Antibody mutations at the S1 motif domain of ribosomal protein bS1

This site asks an antibody to cover exposed hydrophobic side chains on a small β-sheet while accommodating the mostly acidic loops around them. Burying the first is favourable, but stripping water from a carboxylate or backbone amide is costly unless it gains a partner. The target was the S1 motif domain of small ribosomal subunit protein bS1 from Escherichia coli O6:H1, and the binder was an antibody Fv.

Target sequence: GSIVRGVVVAIDKDVVLVDAGLKSESAIPAEQFKNAQGELEIQVGDEVDVALDAVEDGFGETLLSRE

Starting Fv: VH: QVQLKESGPGLVQPSQTLSLTCTVSGFSITDETMNWVRQATGRGLEWMGGVGADDYTLYNSALKSRLTITRDTSKSQVFLKMHSLQSEDTATYYCARPSVDLEHLTFYIDAWGQGTTVTVSS VL: DIQMTQSPASLSASLGETVTIECRASEDIEDSLAWYQQKPGKSPQLLIYNADTLDTGVPSRFSGSGSGTQYSLKINSLQSEDVASYFCQHSDGFRFTFGGGTKLELK

Predicted starting complex, target first:
């Protein structure tokens, strides 16, 4: 998969939605953004790197990127 | 027991502001996304918008200019304010809770309030 | 924006019949579709999500099918308690779009 930079646009208990300039927002499991204490370490407006599966659209994995 | 209960005025006049409250019990709204959906008599359902964690908001583009959705997590309440009411805004207003199927990344509504009917006088 | 078109708008059927309600999306929605039942005077309730997955407690006489732009809700062996309006729904993230609904009545 390729890596693109996006902006967090929605946060929910199960998913974080990221606008990476694609046709639709990428849904990423919220667990990928939690620290060792289970707390989310992002806010709406944060920039994050999103890894996308090259053979599927609409799904992404995140490598967390702090500015 | 999950419960969503809407309250507000039954009758309002044109050009006035609608204020609705959804009171939630059975779960915490802190990390939930909460929606408002309305249904005009004999018509379909219209998603209006929502509010979720970190107080993000999303709005139906047709309503965005006059709609504000907020919440108070300490009171387990979600609020809707909509300005410049017209007769077309007569509807039953529902508070709703979306959910996500993580396996397929699909979104749906798993809980609906009882609804509150608002009539905008002609 | 994706548009959802339901047909028919209304339908009359007899007890024990099988009925089918259609939902068409303006573009491929990749099975991101749910169905809701709204009995007279009540709030909507989830029936099916992911196009074909029954919500917990929904009778097995309900089924969903389809792919791409064409989806169907089927009710086998219609019961009197199935008199309701039915709505399909697509979403793009937390942005929801509903079909216009199908009102089902007994003959």
């Amino acid at each position: 998969g390729s890596i693109v930079r996006g902006v967090v646009v929605a946060i929910d208990k199960d998913v974080v939605l990221v606008d990476a300039g694609l046709k639709s927002e990428s849904a990423i499991p919220a667990e990928q953004f939690k620290n060792a204490q289970g707390e989310l370490e992002i806010q709406v407006g944060d920039e994050v790197d999103v890894a996308l599966d090259a053979v599927e659209d609409g799904f992404g994995e995140t490598l967390l990127s702090r500015e | 027991q999950v419960q969503l209960k809407e309250s507000g005025p039954g009758l309002v006049q044109p050009s006035q502001t609608l204020s609705l409250t959804c009171t939630v019990s059975g779960f915490s709204i802190t990390d939930e996304t909460m929606n408002w959906v309305r249904q005009a008599t004999g018509r379909g359902l219209e998603w209006m918008g929502g509010v979720g964690a970190d107080d993000y908001t999303l709005y139906n583009s047709a309503l965005k200019s006059r709609l504000t959705i907020t919440r108070d997590t300490s009171k387990s309440q979600v609020f809707l304010k909509m300005h410049s009411l017209q007769s077309e805004d007569t509807a039953t207003y529902y508070c709703a809770r979306p959910s996500v199927d993580l396996e397929h990344l699909t979104f749906y509504i798993d809980a609906w309030g009882q609804g509150t009917t608002v009539t905008v006088s002609s | 924006d994706i548009q959802m078109t339901q047909s028919p708008a209304s339908l009359s059927a007899s007890l024990g019949e099988t009925v089918t309600i259609e939902c068409r999306a303006s573009e491929d929605i990749e099975d991101s579709l749910a169905w809701y039942q709204q009995k007279p005077g009540k709030s909507p309730q989830l029936l099916i999500y992911n196009a074909d997955t029954l919500d917990t407690g929904v009778p097995s006489r309900f089924s969903g099918s389809g792919s791409g732009t064409q989806y169907s809700l089927k009710i086998n062996s219609l019961q009197s308690e199935d008199v309701a309006s039915y709505f399909c729904q697509h979403s793009d993230g937390f942005r929801f779009t509903f079909g216009g609904g199908t009102k089902l009545e007994l003959k």

All structures and binding outcomes were computed, and none was measured. Numbering is sequential along each chain. Each mutant was made from, and compared with, the baseline, meaning the best design up to that point.

Heavy-chain Asp31Asn, Thr33Asp and Ala53Pro with light-chain Asp92Ser lowered predicted binding sharply. The three heavy-chain residues had hydrogen-bonded to target Lys13, Asp12 and Ile11, respectively, while Asp92 only grazed the target. The mutant could not be placed reliably. Repulsion between Asp33 and target Asp12, or proline's lack of a backbone NH, might have contributed.

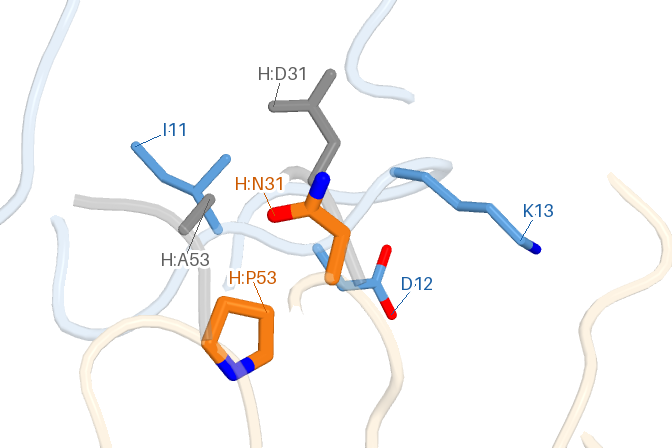
Heavy-chain Ala53Pro and Asp31Asn with target Ile11, Asp12 and Lys13, with old side chains gray, new ones orange and target residues blue. These views use one predicted model apiece and draw its polar contacts as dashes; only those that persist from model to model count as bonds in the text.

Under heavy-chain Leu102Phe, the modelled interface became weaker. This CDR-H3 leucine had rested against target Asp14. Perhaps a rigid ring fitted less well there, but the mutant's pose was too uncertain to tell.

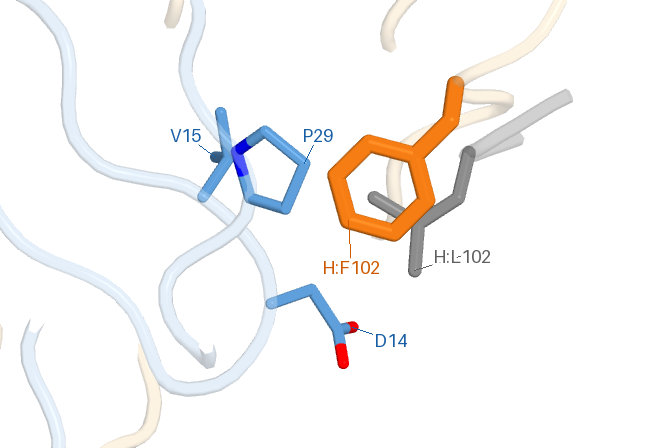
Heavy-chain Leu102Phe with target Asp14, Val15 and Pro29.

Heavy-chain Gly52Arg with Tyr56Phe gave a binder predicted to be far looser than the baseline. In CDR-H2, Gly52 had just reached target Ile11, and Tyr56 had lain against target Ala10 and Val44. No dependable pose emerged, so the long arginine and the missing hydroxyl both remained suspects.

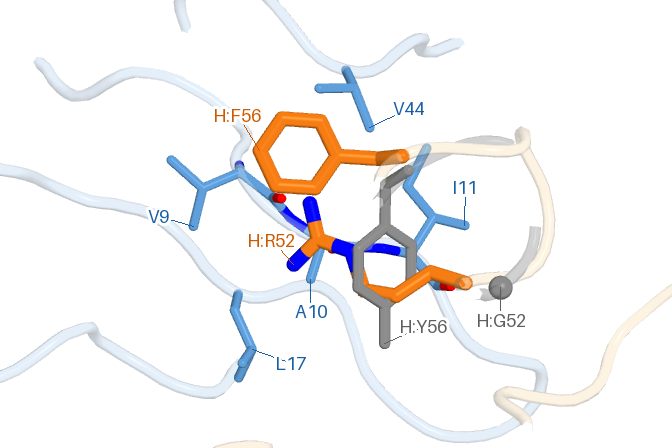
Heavy-chain Gly52Arg and Tyr56Phe, laid onto the earlier pose, with target Val9, Ala10, Ile11, Leu17 and Val44.

With heavy-chain Asp54Met and Val100Ile, the model appeared to bind less tightly. Asp54 had hydrogen-bonded to the backbone of target Val44, whereas methionine made no lasting contact. Ile100 still touched target Val15, but the Fv shifted and heavy-chain Ala53 lost its backbone bond to target Ile11. Losing a polar anchor in CDR-H2 was a plausible cause.

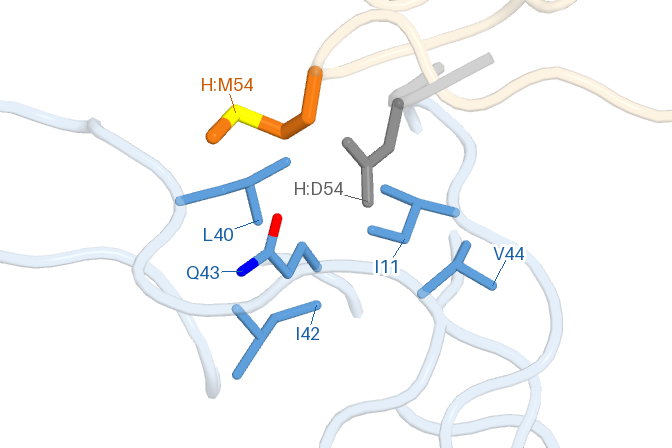
Heavy-chain Asp54Met with target Ile11, Gln43 and Val44.

The light-chain Glu30Asn mutant was computed to be about as good a binder as the baseline, which stayed. Neither side chain at this CDR-L1 position consistently reached the target, which probably explained why removing the charge mattered little.

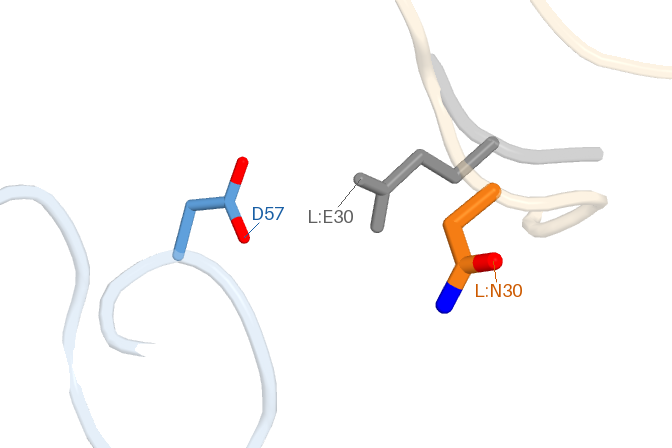
Light-chain Glu30Asn with target Asp57.

Heavy-chain Thr33Arg with light-chain Asp92Ser behaved as an improved binder in the prediction and became the baseline. Arg33 gave up threonine's hydrogen bonds and lay against target Asp12, while Ser92 lost aspartate's slight contact with target Ser24 and Glu25. As the Fv resettled, heavy-chain Ala53 moved its backbone bond from target Ile11 to Asp12, and heavy-chain Glu32 no longer crowded that carboxylate. Both mutations made the Fv less negative, which should suit an acidic surface, but their contributions could not be separated.

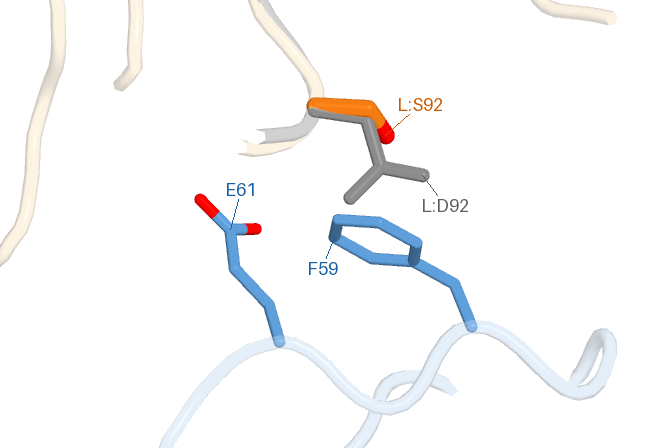
Light-chain Asp92Ser, with the old binder laid onto the new pose, and target Phe59 and Glu61.

Light-chain Arg95Leu kept predicted binding steady and was not retained. The CDR-L3 arginine had formed a salt bridge with target Glu25, and leucine leaned on target Ser24 instead. Either the ion pair was worth little or the new packing compensated.

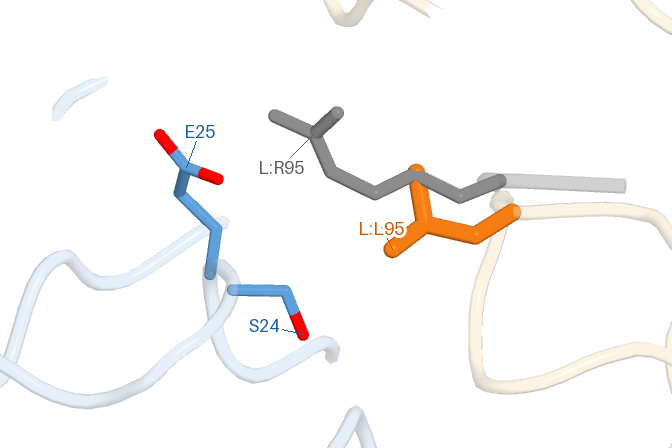
Light-chain Arg95Leu with target Ser24 and Glu25.

Under heavy-chain Asp54Gly, Leu58His and Pro98Gly with light-chain Ser92Asp, the predicted interface weakened. His58 hydrogen-bonded to target Glu25, where leucine had packed, and position 98 stayed out of contact. However, Gly54 lost aspartate's bond to the target Ile11 backbone, Asp92 sat near target Glu61, and light-chain Arg95 lost its salt bridge as the pose moved. Missing polar contacts and renewed repulsion probably outweighed the gain.

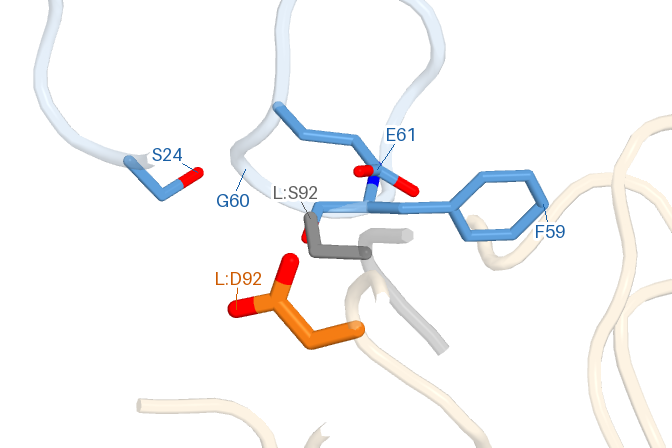
Light-chain Ser92Asp with target Ser24, Phe59, Gly60 and Glu61.

Light-chain Glu27Gly was predicted to be on par with the baseline, which stood. This CDR-L1 position had no persistent contact before or after, so its charge apparently lay too far away to matter.

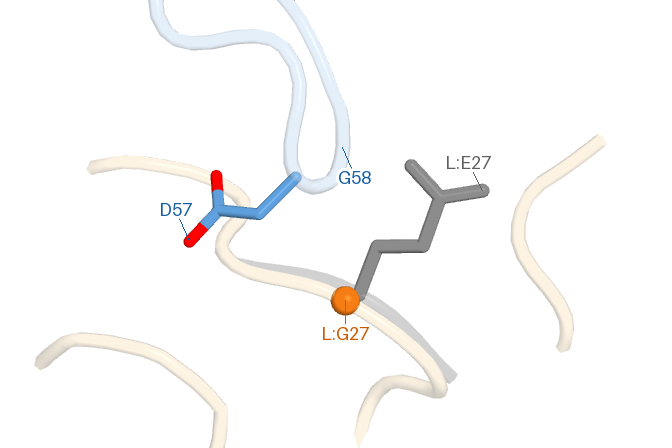
Light-chain Glu27Gly with target Asp57 and Gly58.

With heavy-chain Arg33Ser and light-chain Ser92Asp, Gly93Asn and Phe94Leu, the model appeared to bind far less tightly. Ser33 hydrogen-bonded to target Asp12 and Asn93 to the target Glu25 backbone, while Asp92 brushed target Ser24. Leu94 kept phenylalanine's contact with target Leu17 but missed Val15. The pose shifted, heavy-chain Ala53 let go of target Asp12, and heavy-chain Glu32 approached it again. Undoing the earlier charge changes and shrinking a hydrophobic contact could both have hurt.

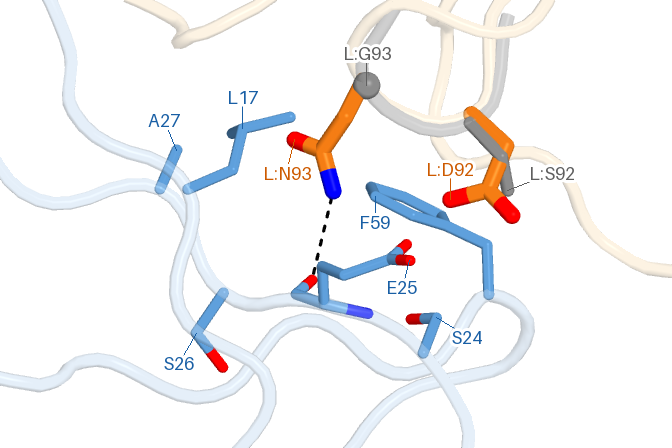
Light-chain Gly93Asn and Ser92Asp, with the old binder laid onto the new pose, and target Leu17, Ser24, Glu25 and Ala27.

The mutant carrying heavy-chain Gly52Glu and light-chain Ser92Gly was computed to be a worse binder. Both new residues only skimmed the target, but heavy-chain Asp31 and Ala53 lost their backbone bonds to target Lys13 and Asp12. Gly52 had been close to target Asp12, so a carboxylate there may have disturbed the fit against that loop.

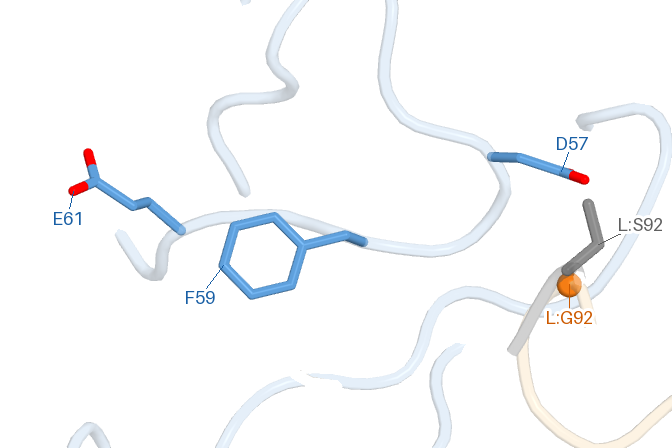
Light-chain Ser92Gly with target Asp57, Phe59 and Glu61.

Heavy-chain Asp54Lys with light-chain Gly93Asn behaved as a severely compromised binder in the prediction. Asn93 bonded to the backbone of target Glu25 and Ala27, where glycine had made no regular contact. Lys54 touched target Val44 but lost the bond to the Ile11 backbone, and the Fv shifted. Lysine cannot accept a hydrogen bond as aspartate can, so positive charge alone was apparently not enough.

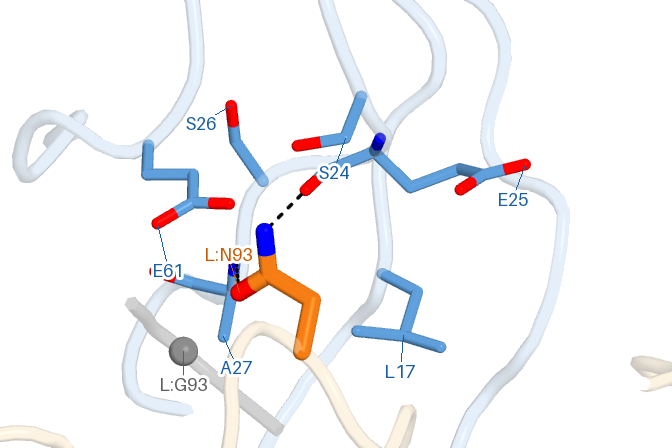
Light-chain Gly93Asn with target Glu25, Ser26 and Ala27.

Heavy-chain Leu58Arg, Val100Ile and Leu105His with light-chain Ser92Lys lowered predicted binding. His105 left target Pro29 to bond with target Asp53 and Asp57, Lys92 reached the target Glu56 backbone, and Ile100 packed on target Asp14 and Phe59. Meanwhile Arg58 loosened its contact with target Glu25, heavy-chain Phe107 left target Ala27, and heavy-chain Asp31 and Ala53 lost their backbone bonds. The new contacts seemingly did not repay those losses.

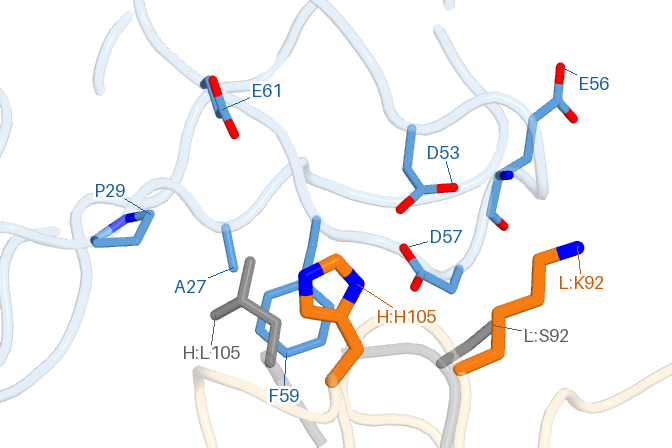
Heavy-chain Leu105His and light-chain Ser92Lys with target Pro29, Asp53, Glu56, Asp57 and Phe59.

Under light-chain Gly93Asn alone, the modelled interface became stronger, and this mutant became the baseline. Asparagine packed along target Glu25 and Ser26 and hydrogen-bonded to the Ala27 backbone, with no contacts lost elsewhere. A short amide is well suited to pairing with exposed strand backbone. The result also pointed to the accompanying mutations as the trouble in both earlier Asn93 mutants, most directly heavy-chain Asp54Lys.

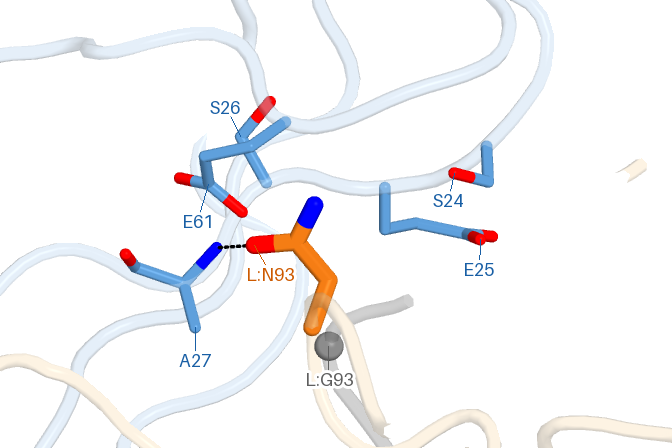
Light-chain Gly93Asn with target Ser24, Glu25, Ser26 and Ala27.

Light-chain Asn93Tyr gave a binder predicted to be looser than the baseline. Tyrosine reached further, bonding to the backbone of target Gly58, Phe59 and Gly60, but gave up the Ala27 bond, and heavy-chain Asp54 came off target Val44. The broader contact did not readily explain the result, though holding a glycine-rich loop still may carry a cost.

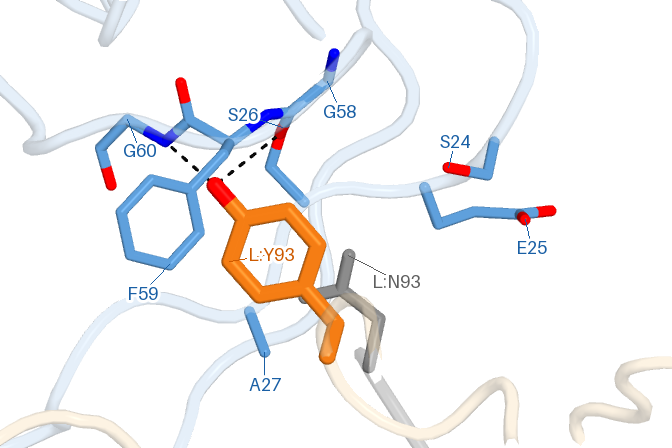
Light-chain Asn93Tyr with target Ala27, Gly58, Phe59 and Gly60.

With heavy-chain Asp31Asn, Gly52His, Ala53Gly and Asp54Asn, the model appeared to bind more tightly, and all four were carried forward. His52 hydrogen-bonded to target Asp12, which glycine had scarcely reached, and packed on target Leu17. Asn31, Gly53 and Asn54 preserved the bonds to target Lys13, Asp12 and Ile11, and heavy-chain Arg33 gained a salt bridge with target Asp14. The set probably worked by shedding negative charge and adding a partner for Asp12, although no single mutation could be credited.

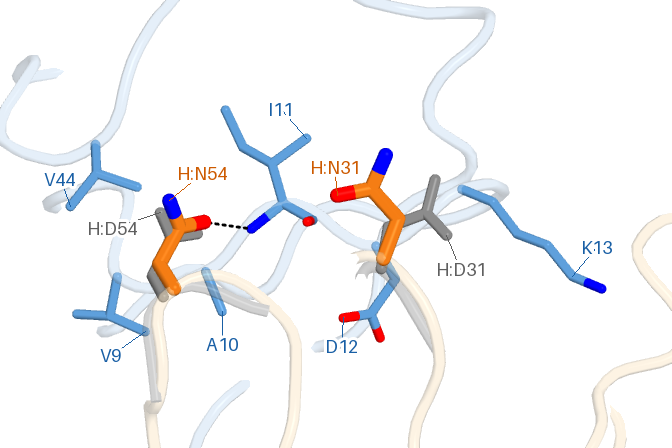
Heavy-chain Asp54Asn and Asp31Asn with target Ile11, Asp12, Lys13 and Val44.

The heavy-chain Gly53Val mutant was computed to be a worse binder. Valine packed against target Asp12 but lost glycine's backbone bond to it, and heavy-chain His52 and Asn31 lost their bonds to target Asp12 and Lys13. Since alanine had been accommodated, the branched side chain probably held the loops too far apart.

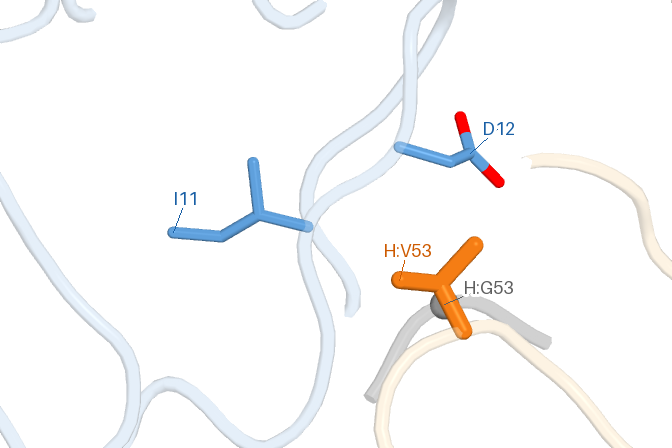
Heavy-chain Gly53Val with target Ile11 and Asp12.

Heavy-chain Glu32Asp behaved as an equivalent binder in the prediction and was not adopted. The shorter acid kept both the packing and the salt bridge with target Lys13, whose flexible side chain presumably absorbed the difference.

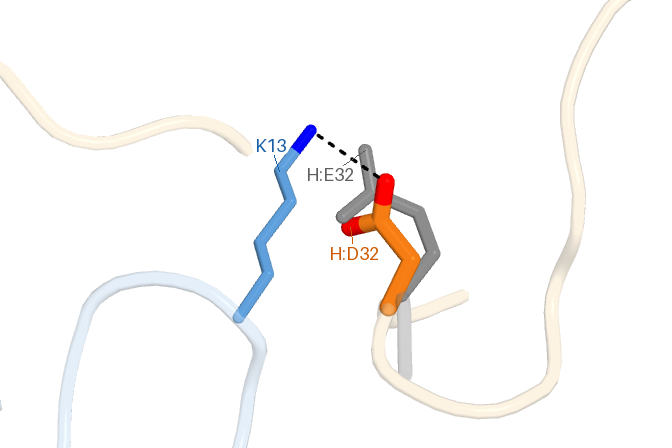
Heavy-chain Glu32Asp with target Lys13.

The best design therefore carried heavy-chain Asp31Asn, Thr33Arg, Gly52His, Ala53Gly and Asp54Asn with light-chain Asp92Ser and Gly93Asn. Its interface was modelled with confidence, and it was predicted to bind far better than the starting Fv.

Final Fv: VH: QVQLKESGPGLVQPSQTLSLTCTVSGFSITNERMNWVRQATGRGLEWMGGVHGNDYTLYNSALKSRLTITRDTSKSQVFLKMHSLQSEDTATYYCARPSVDLEHLTFYIDAWGQGTTVTVSS VL: DIQMTQSPASLSASLGETVTIECRASEDIEDSLAWYQQKPGKSPQLLIYNADTLDTGVPSRFSGSGSGTQYSLKINSLQSEDVASYFCQHSSNFRFTFGGGTKLELK

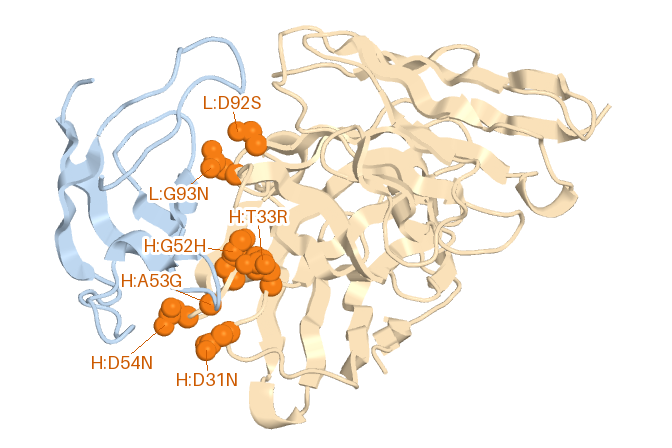
The final complex, with the target pale blue, the binder pale orange and side chains that differ from the start as orange spheres.

The predictions favored a close, polar grip on the target segment from Ile11 to Asp14. On the heavy chain, that meant Arg33 pairing with target Asp12 and Asp14, His52 bonding to Asp12, and an acid of either length at 32 facing Lys13. It also meant a backbone bond from Asn31 to target Lys13, a very small residue at 53, and a short hydrogen-bond acceptor at 54 for the target Ile11 backbone. Several of these preferences came only from combined mutations.

Across the target's strands, the predictions favored light-chain Asn93 against the Ala27 backbone, with a neutral serine at light-chain 92. The best model also kept light-chain Phe94 and heavy-chain Leu102, Leu105 and Phe107 over target Val15, Ala27, Pro29 and Leu63, with heavy-chain Tyr56 and Leu58 beside target Glu25. Light-chain 27, 30 and 95 tolerated the changes tried. The predictions argued against adding carboxylates beside the target's acidic loops, against larger residues at heavy-chain 53 and 102 or light-chain 93, and against gaining peripheral contacts at the expense of the backbone hydrogen bonds.